An arginine on a helix of the target, a DUF4440 domain-containing protein from Streptomyces, marked the site for this antibody Fv. All structures were models, and every statement about binding rested on a computed assessment of the interface, not on measurement.

Target sequence: MSQESEDVNAAIAGELRLMDPAVRASRSLAGALLDPEFVEVGASGRRWTYEEMLSALPGLDGGGADRPRHEPSDMAGEVLGPGLVHLTYETVLDGARARRSSLWRRRAGETAWRMYYHQATPVPAGAGSPDRTPPAPDGPA

Starting antibody: VH: EVQLQQSGAEVVRSGASVKLSCTASGFTLTGRIIHWVKQRPEKGLEWIGWITDEGKTNYVPKFQGKATMTADTSSNTAYLQLSSLTSEDTAVYYCNAADVLSPNAKQYWGQGTLVTVSA VL: DIVMTQSQKFMSTSVGDRVSITCKASQNSSLFLAWYQQKPGQSPKLMIYSISLRNTGVPDRFTGSGSGTDFTLTISNMQSEDLADYFCQQKSGNHITFGAGTKLELK

Here is the predicted structure of the unmutated complex.
């Protein structure tokens, strides 16, 4: 297996671990999967830092007992450079669809992969339907 | 050597309580989630719940009030206490820890502890 | 909770056979679908995780497949040491659940 495939698989595994309720309930485990410089931009445009995210992830009672989990689909990864993987995927929860992007980083001299950045963009109803008429070319200048 | 070592078999009276232990060697419980699983002959595997190294727990409803999980990171040991024992509690009990930080999902299973509840 | 159904409790097989064990989930469970092997007197052994990824040391003859709610563990060229109970597990809900198991037996 190539190094790039191993790096992408490690990032995907980390992303999936952060979806696990038990991991999200553990500050130690969730903190180990986030880069100390972690930032997320939420659907509302709110920016979350490392400490803010760790405080928000677990909920005080272990992350919500019976709710359905995110259903990730179309997970894809690409190595953008040494120790840097970009993941993209989609989620649906209760009919709400979001397109998601994460950057995972392995710092020089370390073996651990950590999420450096995450952004979720909600998909409004109808936004995923392709326009059936291509835009007309711009007129000559 | 890397392993989870569970306490030895128990024979206990109906109505009593028992406390089982699960000790990690070659790795630490800090930063790990411990799962407990019950197995009776012909009943398969039943998940009891999980406990974090910070002491947060989640139980399947049928085990709330029956099982109490605790963890002591200073002794690298997780515990399962079973109370008000009945014949339905006669089973092998396993502890399990997953290594979250490795690129691959690596698991450690204890060898199991047989609890036999006598009348 | 997500119910995991293994419709066959027993399967008769011979050394060299291709064996397929099925598992059906009551809801989409592809995120954390795993397969375990258990021999008498032993703790469960993780064989396959994330539907199709082999755990370290698991022979190539073990393959996992499926999506959505339908999953299969296939053993090609079955060996005598493969005689065991096999069960699926999901972690997509807040509570982990297991299939009831399929026991492989010699014909």
């Amino acid at each position: 297996m190539s190094q790039e495939s191993e790096d992408v698989n490690a990032a995907i595994a980390g992303e999936l671990r952060l979806m696990d309720p038990a991991v999200r309930a553990s500050r130690s485990l969730a903190g180990a999967l986030l880069d100390p410089e972690f930032v997320e931009v939420g659907a509302s445009g709110r920016r979350w830092t490392y400490e803010e995210m760790l405080s928000a992830l677990p909920g005080l009672d272990g992350g919500g007992a019976d709710r359905p989990r995110h259903e990730p689909s179309d997970m894809a990864g690409e190595v953008l450079g040494p120790g840097l993987v970009h993941l993209t995927y989609e989620t649906v929860l209760d009919g709400a669809r979001a397109r998601r992007s994460s950057l995972w980083r392995r710092r020089a001299g370390e073996t651990a992969w950590r999420m450096y950045y995450h952004q979720a963009t909600p998909v409004p109803a109808g936004a995923g339907s392709p326009d059936r008429t291509p835009p007309a070319p711009d007129g000559p200048a | 050597e890397v392993q989870l070592q569970q306490s030895g078999a128990e024979v206990v009276r109906s109505g009593a309580s028992v406390k089982l232990s699960c000790t990690a060697s070659g790795f630490t419980l800090t930063g790990r989630i411990i799962h407990w699983v019950k197995q009776r002959p012909e009943k398969g595997l039943e998940w009891i719940g999980w406990i974090t190294d910070e002491g947060k727990t989640n139980y399947v409803p049928k085990f709330q009030g029956k099982a109490t999980m605790t963890a002591d990171t200073s002794s690298n040991t997780a515990y399962l206490q079973l109370s008000s024992l009945t014949s339905e509690d006669t089973a092998v009990y396993y502890c399990n820890a997953a290594d979250v930080l490795s690129p691959n999902a690596k698991q450690y299973w204890g060898q199991g502890t047989l609890v036999t509840v006598s009348a | 909770d997500i119910v995991m159904t293994q419709s066959q409790k027993f399967m008769s097989t011979s050394v060299g056979d291709r064996v397929s064990i099925t598992c059906k989930a009551s809801q989409n469970s592809s995120l954390f679908l795993a397969w375990y092997q258990q021999k008498p007197g032993q703790s469960p052994k993780l064989m396959i995780y994330s539907i199709s990824l082999r755990n370290t040391g698991v022979p190539d003859r073990f393959t996992g497949s499926g999506s959505g709610t339908d999953f299969t563990l296939t053993i090609s060229n079955m060996q005598s040491e493969d005689l065991a109970d096999y069960f699926c597990q999901q972690k997509s809900g807040n509570h982990i659940t297991f299939g009831a198991g399929t026991k492989l037996e010699l014909k």

Residues were numbered sequentially along each chain. In the starting model, the CDR-H3 backbone hydrogen-bonded to that arginine, target Arg17. CDR-H1 and CDR-H2 lay along target Ala22 to Leu29, while the light chain met target Leu16, Asp20 and the loop around Arg69. Each round modified the parent, the best design up to that point.

## Round 1: heavy 105

Heavy Ala105 in CDR-H3, which only grazed target Arg17, was changed to Gln. The variant came out ahead in the prediction and became the parent. Gln105 made no persistent target contact, so the interface did not explain the gain.

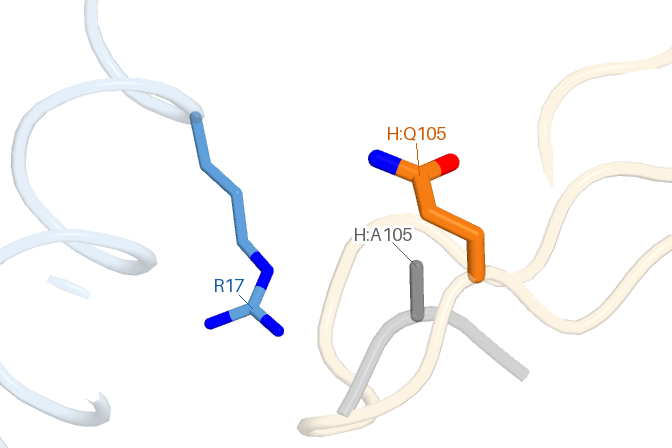
Heavy Ala105 to Gln near target Arg17, with the old side chain gray, the new one orange and the target blue. In every panel, a dashed line is a polar contact in that particular model; a bond that most other predictions lack is treated as absent in the text.

## Round 2: heavy 56, light 32 and 93

The substitutions were heavy Lys56 to Leu, light Phe32 to Trp and light Gly93 to Leu. Lys56 had hydrogen-bonded to the backbone of target Ala25, Phe32 had rested against target Met19, and Gly93 had no lasting contact.

Predicted binding was reduced. Trp32 covered target Leu16 and Met19, and Leu93 reached target Pro21, Pro68 and Arg69. However, the Leu56 side chain could not donate a hydrogen bond, and heavy Trp50 lost target Pro21 and Ala25. These losses may have outweighed the added packing.

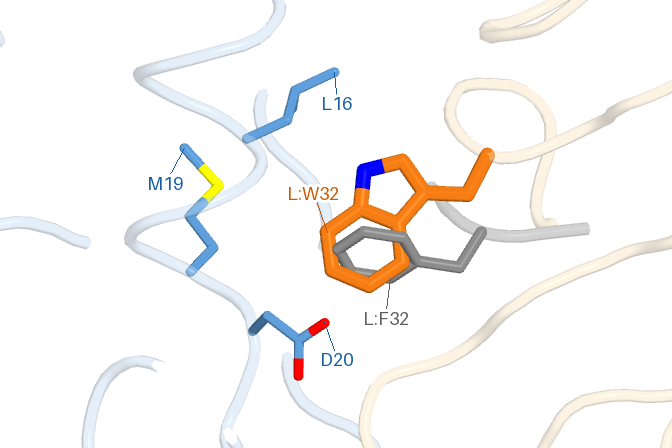
Light Phe32 to Trp, with target Leu16, Met19 and Asp20.

## Round 3: heavy 101, light 93

Heavy Leu101, which lay against target Leu29, Ala32 and Leu33, was changed to Phe, alongside light Gly93 to Glu at a position without steady contact. The pair fell behind the parent in the prediction. Phe101 retained only Ala32, Glu93 met target Pro68, and heavy Lys56 lost its hydrogen bond. The rigid ring possibly fitted this helix face poorly, although its effect was not isolated.

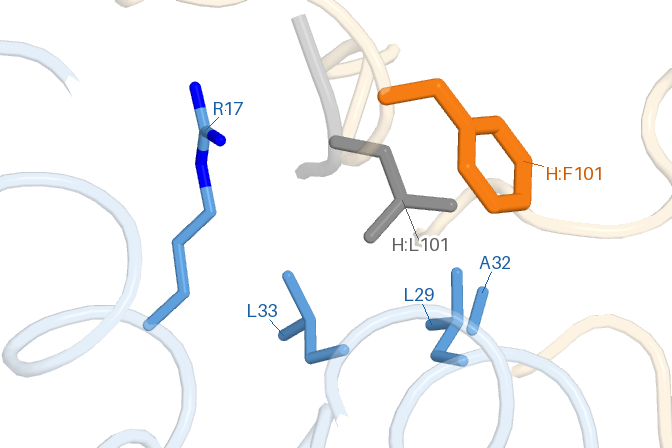
Heavy Leu101 to Phe, with target Arg17, Leu29, Ala32 and Leu33.

## Round 4: heavy 54, 101 and 103

This round combined heavy Glu54 to Asp, Leu101 to Arg and Pro103 to Val. Glu54 had hydrogen-bonded to target Ser28 and to the backbone of Arg27 and Ser28. Leu101 had covered target Leu29, Ala32 and Leu33, and Pro103 had skimmed target Arg17.

The result was a reduction in predicted binding. Asp54 lost the hydrogen bonds, Arg101 kept only Ala32, and Val103 met target Ala10. A positive charge near Arg17 and the removal of the proline's backbone restraint could also have contributed.

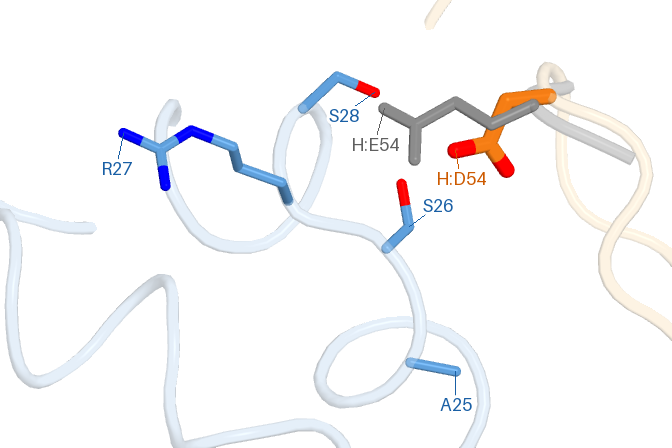
Heavy Glu54 to Asp, with target Ala25 to Ser28.

## Round 5: heavy 33, light 92 and 94

Heavy Ile33 to Val was combined with light Ser92 to Gln and Asn94 to Leu. Ile33 had contacted target Ala22 and Leu29, Asn94 had touched target Asp66, and Ser92 had no stable partner.

The design came out behind in the prediction. Gln92 formed a backbone hydrogen bond to target Arg69 and Leu94 stayed beside Asp66, but the shorter Val33 no longer reached Leu29. That lost hydrophobic contact was one plausible cause.

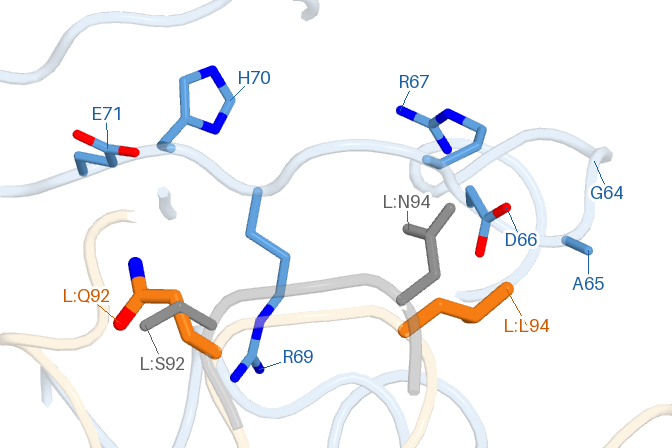
Light Asn94 to Leu and Ser92 to Gln, with the target loop including Asp66 and Arg69.

## Round 6: heavy 54 and 103

Heavy Glu54, hydrogen-bonded to target Arg27 and Ser28, was changed to Gln, and heavy Pro103, at the edge of target Arg17, to Gly. Predicted binding was sharply reduced. The complex could not be modelled reliably, leaving no contacts to interpret. Neutralizing the carboxylate, loosening CDR-H3, or both may have been responsible.

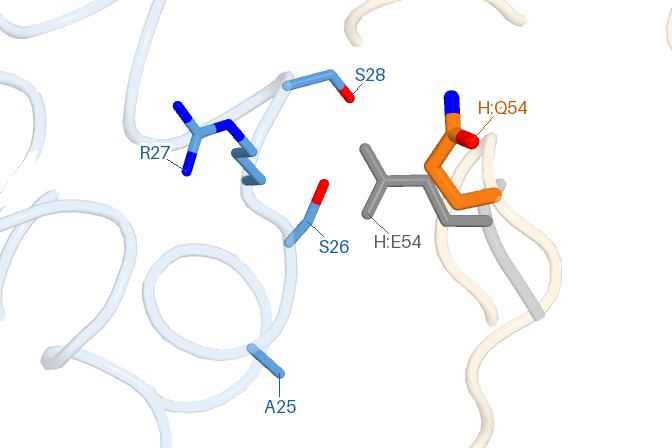
Heavy Glu54 to Gln, with target Ala25 to Ser28.

## Round 7: heavy 31 and 32, light 53

The substitutions were heavy Gly31 to Phe, heavy Arg32 to Phe and light Leu53 to Val. Gly31 had brushed target Leu29, and the other two had no regular contact.

Predicted binding was improved, and all three were carried forward. Phe31 lay across target Ser28, Leu29 and Ala32, while heavy Phe32 grazed Leu29 and Val53 grazed target Asn9. Heavy Thr52 also gained contact with target Ala22 and Leu29. Fuller coverage of this largely nonpolar surface was a likely reason, though no substitution was tested alone.

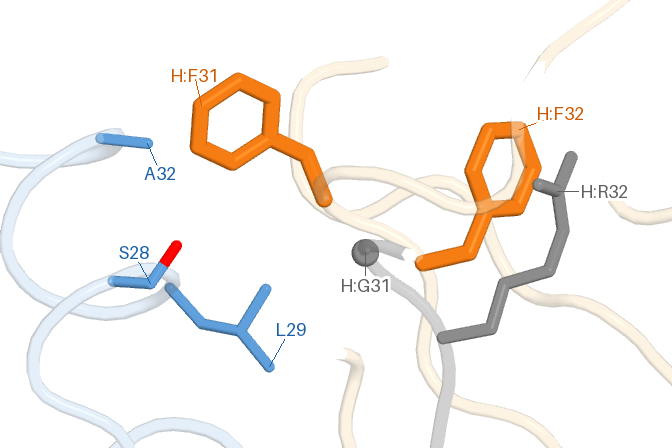
Heavy Gly31 to Phe and Arg32 to Phe, with target Ser28, Leu29 and Ala32.

## Round 8: heavy 101 and 102, light 32

Heavy Leu101 to Phe and Ser102 to Asp accompanied light Phe32 to Leu. Leu101 had touched target Ala32, the Ser102 backbone had bonded to target Arg17, and light Phe32 had spanned target Leu16, Met19 and Pro72.

This variant finished far behind in the prediction. Phe101 added target Leu33 and Asp102 kept the backbone bond, but Leu32 retained only Leu16. The smaller light-chain residue probably left that hydrophobic patch underfilled, and bulk at heavy 101 may have added to the cost.

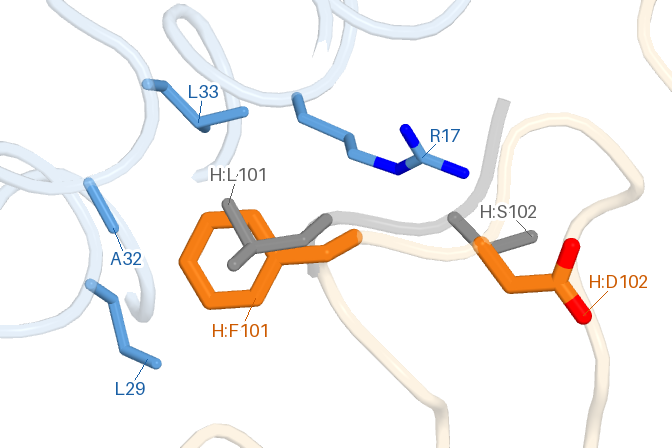
Heavy Leu101 to Phe and Ser102 to Asp, with target Arg17, Leu29, Ala32 and Leu33.

## Round 9: heavy 32, light 53

Heavy Phe32 was changed to Met and light Val53 to Ile. They had made only glancing contact with target Leu29 and Asn9, respectively. Predicted binding was essentially unchanged, and the parent was retained. Met32 remained peripheral and Ile53 sat more closely against Asn9, suggesting that both positions tolerated similar hydrophobic residues.

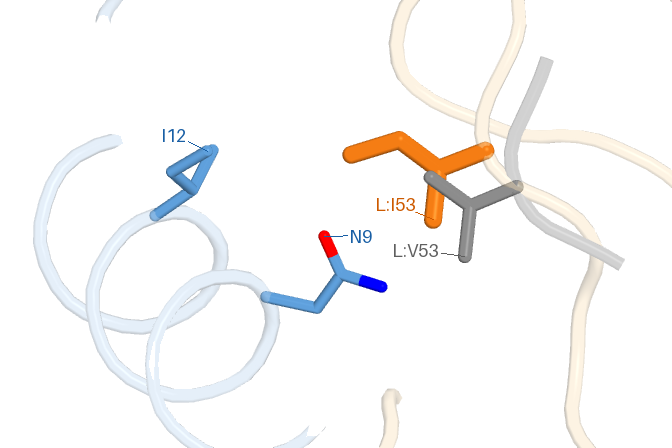
Light Val53 to Ile, with target Asn9 and Ile12.

## Round 10: light 95

Light His95 in CDR-L3, which had no consistent target contact, was changed to Asn. The prediction placed the variant about level with the parent, which was kept. Asn95 likewise stayed clear of the target, and the gains and losses elsewhere apparently balanced.

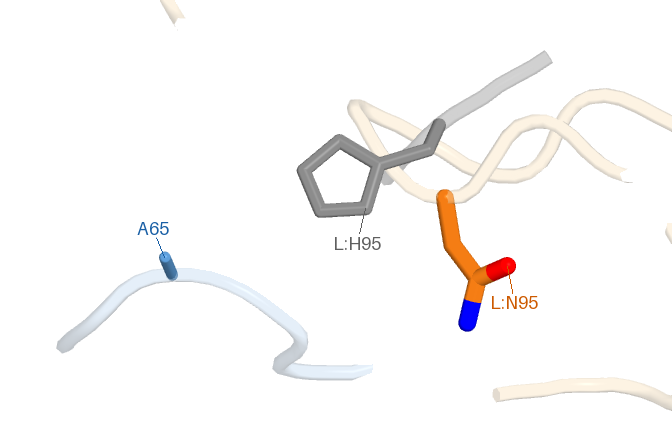
Light His95 to Asn, with target Ala65.

## Round 11: heavy 101, light 51

Heavy Leu101, resting against target Ala32, was changed to Ser, and light Ile51, with no steady target contact, to Ala. The design came out ahead in the prediction and replaced the parent.

Ser101 only skimmed target Arg17, Ala32 and Ala112, and Ala51 remained out of contact. Heavy Phe31 lost target Leu29, but heavy Thr52 and Glu54 gained hydrogen bonds to target Ser26 and the Arg27 backbone, respectively. Reduced bulk at either substituted position may have let the antibody seat better.

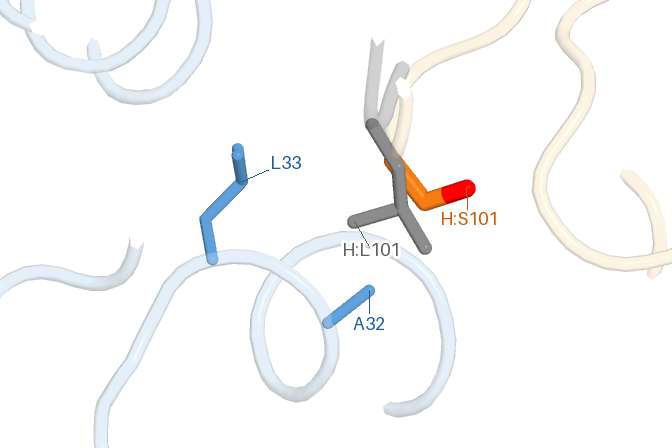
Heavy Leu101 to Ser, with target Ala32 and Leu33.

## Round 12: heavy 102, light 31 and 92

This round brought together heavy Ser102 to Asp, light Leu31 to Tyr and light Ser92 to Arg. The Ser102 backbone had bonded to target Arg17, Leu31 had covered target Leu16, Pro72 and Met75, and Ser92 had brushed target Arg69.

Predicted binding stayed about the same, and the parent stood. Asp102 kept its bond, Tyr31 added one to the Met75 backbone, and Arg92 formed a salt bridge with target Glu71. Arg92 also bonded to Arg69 through its backbone but brought like charges together, and heavy Asp99 and Asn104 lost their backbone bonds to Arg17. These effects probably offset one another.

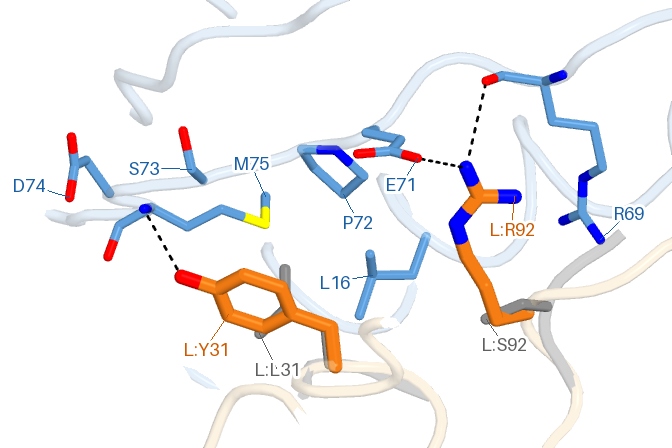
Light Leu31 to Tyr and Ser92 to Arg, with target Leu16, Arg69, Glu71, Pro72 and Met75.

## Round 13: heavy 54

Heavy Glu54, which lay along target Ser26 to Ser28 and hydrogen-bonded to Arg27 and Ser28, was changed to Asp alone. The prediction showed no clear difference, so Glu54 stayed. Asp54 preserved the bonds to the target backbone and added one to Ser26. Either carboxylate length evidently fitted this parent, suggesting that the other substitutions may have driven the loss in round 4.

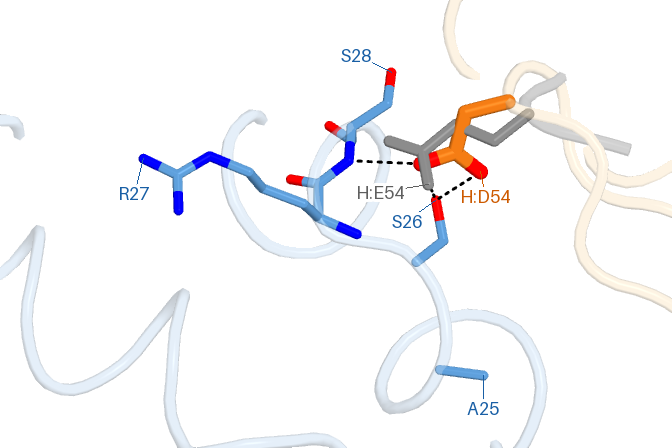
Heavy Glu54 to Asp, with target Ala25 to Ser28.

## Round 14: heavy 100 and 101

Heavy Val100 was changed to Ile and Ser101 to Gly. Val100 had nestled among target Val23, Leu29 and Leu33 with its backbone bonded to Arg17, while Ser101 had made only light contacts.

A large drop in predicted binding followed. Ile100 kept those contacts and pressed against Arg17, Gly101 had no steady contact, and heavy Asp99 lost its backbone bond to Arg17. Crowding by isoleucine or flexibility from glycine may have disturbed the loop.

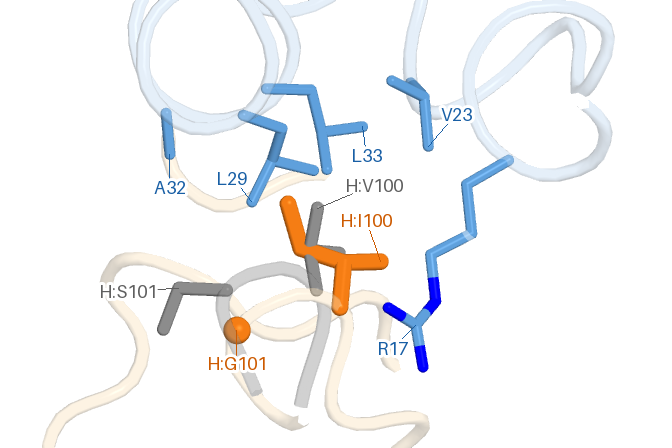
Heavy Val100 to Ile and Ser101 to Gly, with target Arg17, Val23, Leu29, Ala32 and Leu33.

## Round 15: heavy 103

Heavy Pro103, which sat against target Thr111, was changed to Glu. On its own, this substitution reduced predicted binding. Glu103 only brushed target Ala10, Arg17, Thr111 and Trp113, and formed no salt bridge. Proline probably helped to shape CDR-H3, consistent with the losses in the variants carrying Val or Gly there.

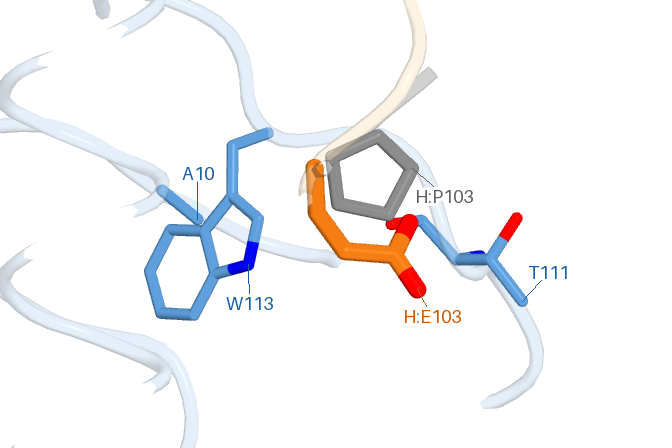
Heavy Pro103 to Glu, with target Ala10, Thr111 and Trp113.

## Round 16: heavy 32 and 102

Heavy Phe32, at the margin of target Leu29, and heavy Ser102, bonded through its backbone to target Arg17, were each changed to Gly. The prediction put this design well behind the parent. Both glycines kept those contacts, but neighbouring heavy Phe31 lost target Ser28 and Ala32. A side chain at heavy 32 may have supported CDR-H1, and Gly102 may also have loosened CDR-H3.

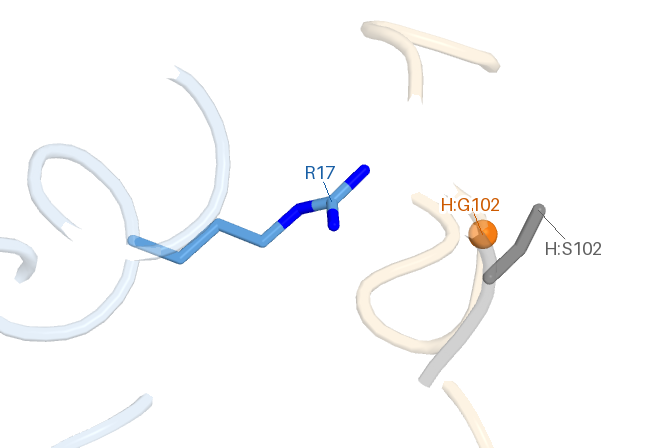
Heavy Ser102 to Gly, with target Arg17.

## Round 17: heavy 32, light 94

Heavy Phe32 to His was paired with light Asn94 to Gln. Phe32 had grazed target Leu29, and Asn94 had grazed target Arg67 and Arg69. Predicted binding was effectively unchanged, and neither substitution was adopted. His32 stayed marginal and Gln94 settled against Arg67. Like Met earlier, His seemed to supply enough bulk at heavy 32.

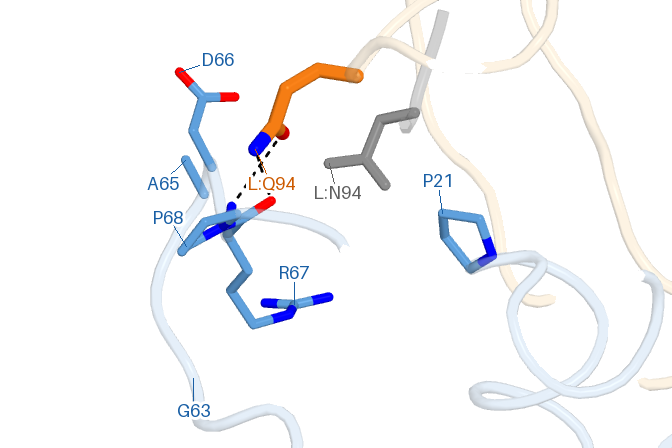
Light Asn94 to Gln, with target Pro21, Asp66, Arg67 and Pro68.

## The final design and the target's preferences

The best design came from round 11. It carried heavy Gly31 to Phe, Arg32 to Phe, Leu101 to Ser and Ala105 to Gln, with light Ile51 to Ala and Leu53 to Val. It was far ahead of the starting antibody in the prediction, with a confidently modelled interface.

Final antibody: VH: EVQLQQSGAEVVRSGASVKLSCTASGFTLTFFIIHWVKQRPEKGLEWIGWITDEGKTNYVPKFQGKATMTADTSSNTAYLQLSSLTSEDTAVYYCNAADVSSPNQKQYWGQGTLVTVSA VL: DIVMTQSQKFMSTSVGDRVSITCKASQNSSLFLAWYQQKPGQSPKLMIYSASVRNTGVPDRFTGSGSGTDFTLTISNMQSEDLADYFCQQKSGNHITFGAGTKLELK

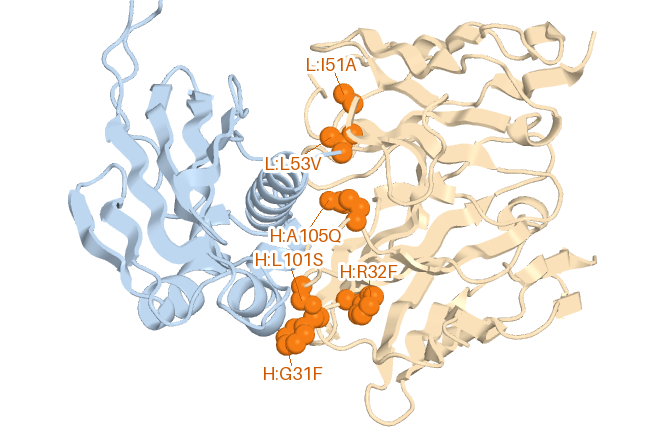
The final complex, with the target pale blue, the antibody pale orange and side chains differing from the start as orange spheres.

The predictions favored a CDR-H3 that held target Arg17 through the backbone of heavy Asp99, Val100, Ser102 and Asn104, with Pro103 retained and a small Ser at heavy 101. On the nonpolar surface around target Leu29, they favored heavy Phe31, Ile33 and Val100, with a substantial side chain such as Phe, Met or His at heavy 32. Target Ala25 to Ser28 suited hydrogen-bonding partners: heavy Thr52, Asp53, Lys56 and either Glu or Asp at 54. The patch at target Leu16, Met19 and Pro72 suited light Phe32, with Leu or Tyr at light 31.

The predictions argued against replacing heavy Pro103 and, on evidence from combined substitutions, against glycine at heavy 32 or 101 to 103, Phe or Arg at heavy 101, and changing light Phe32 or Gly93. Extra contacts between CDR-L3 and the target loop around Arg69 brought no predicted gain in the variants tested.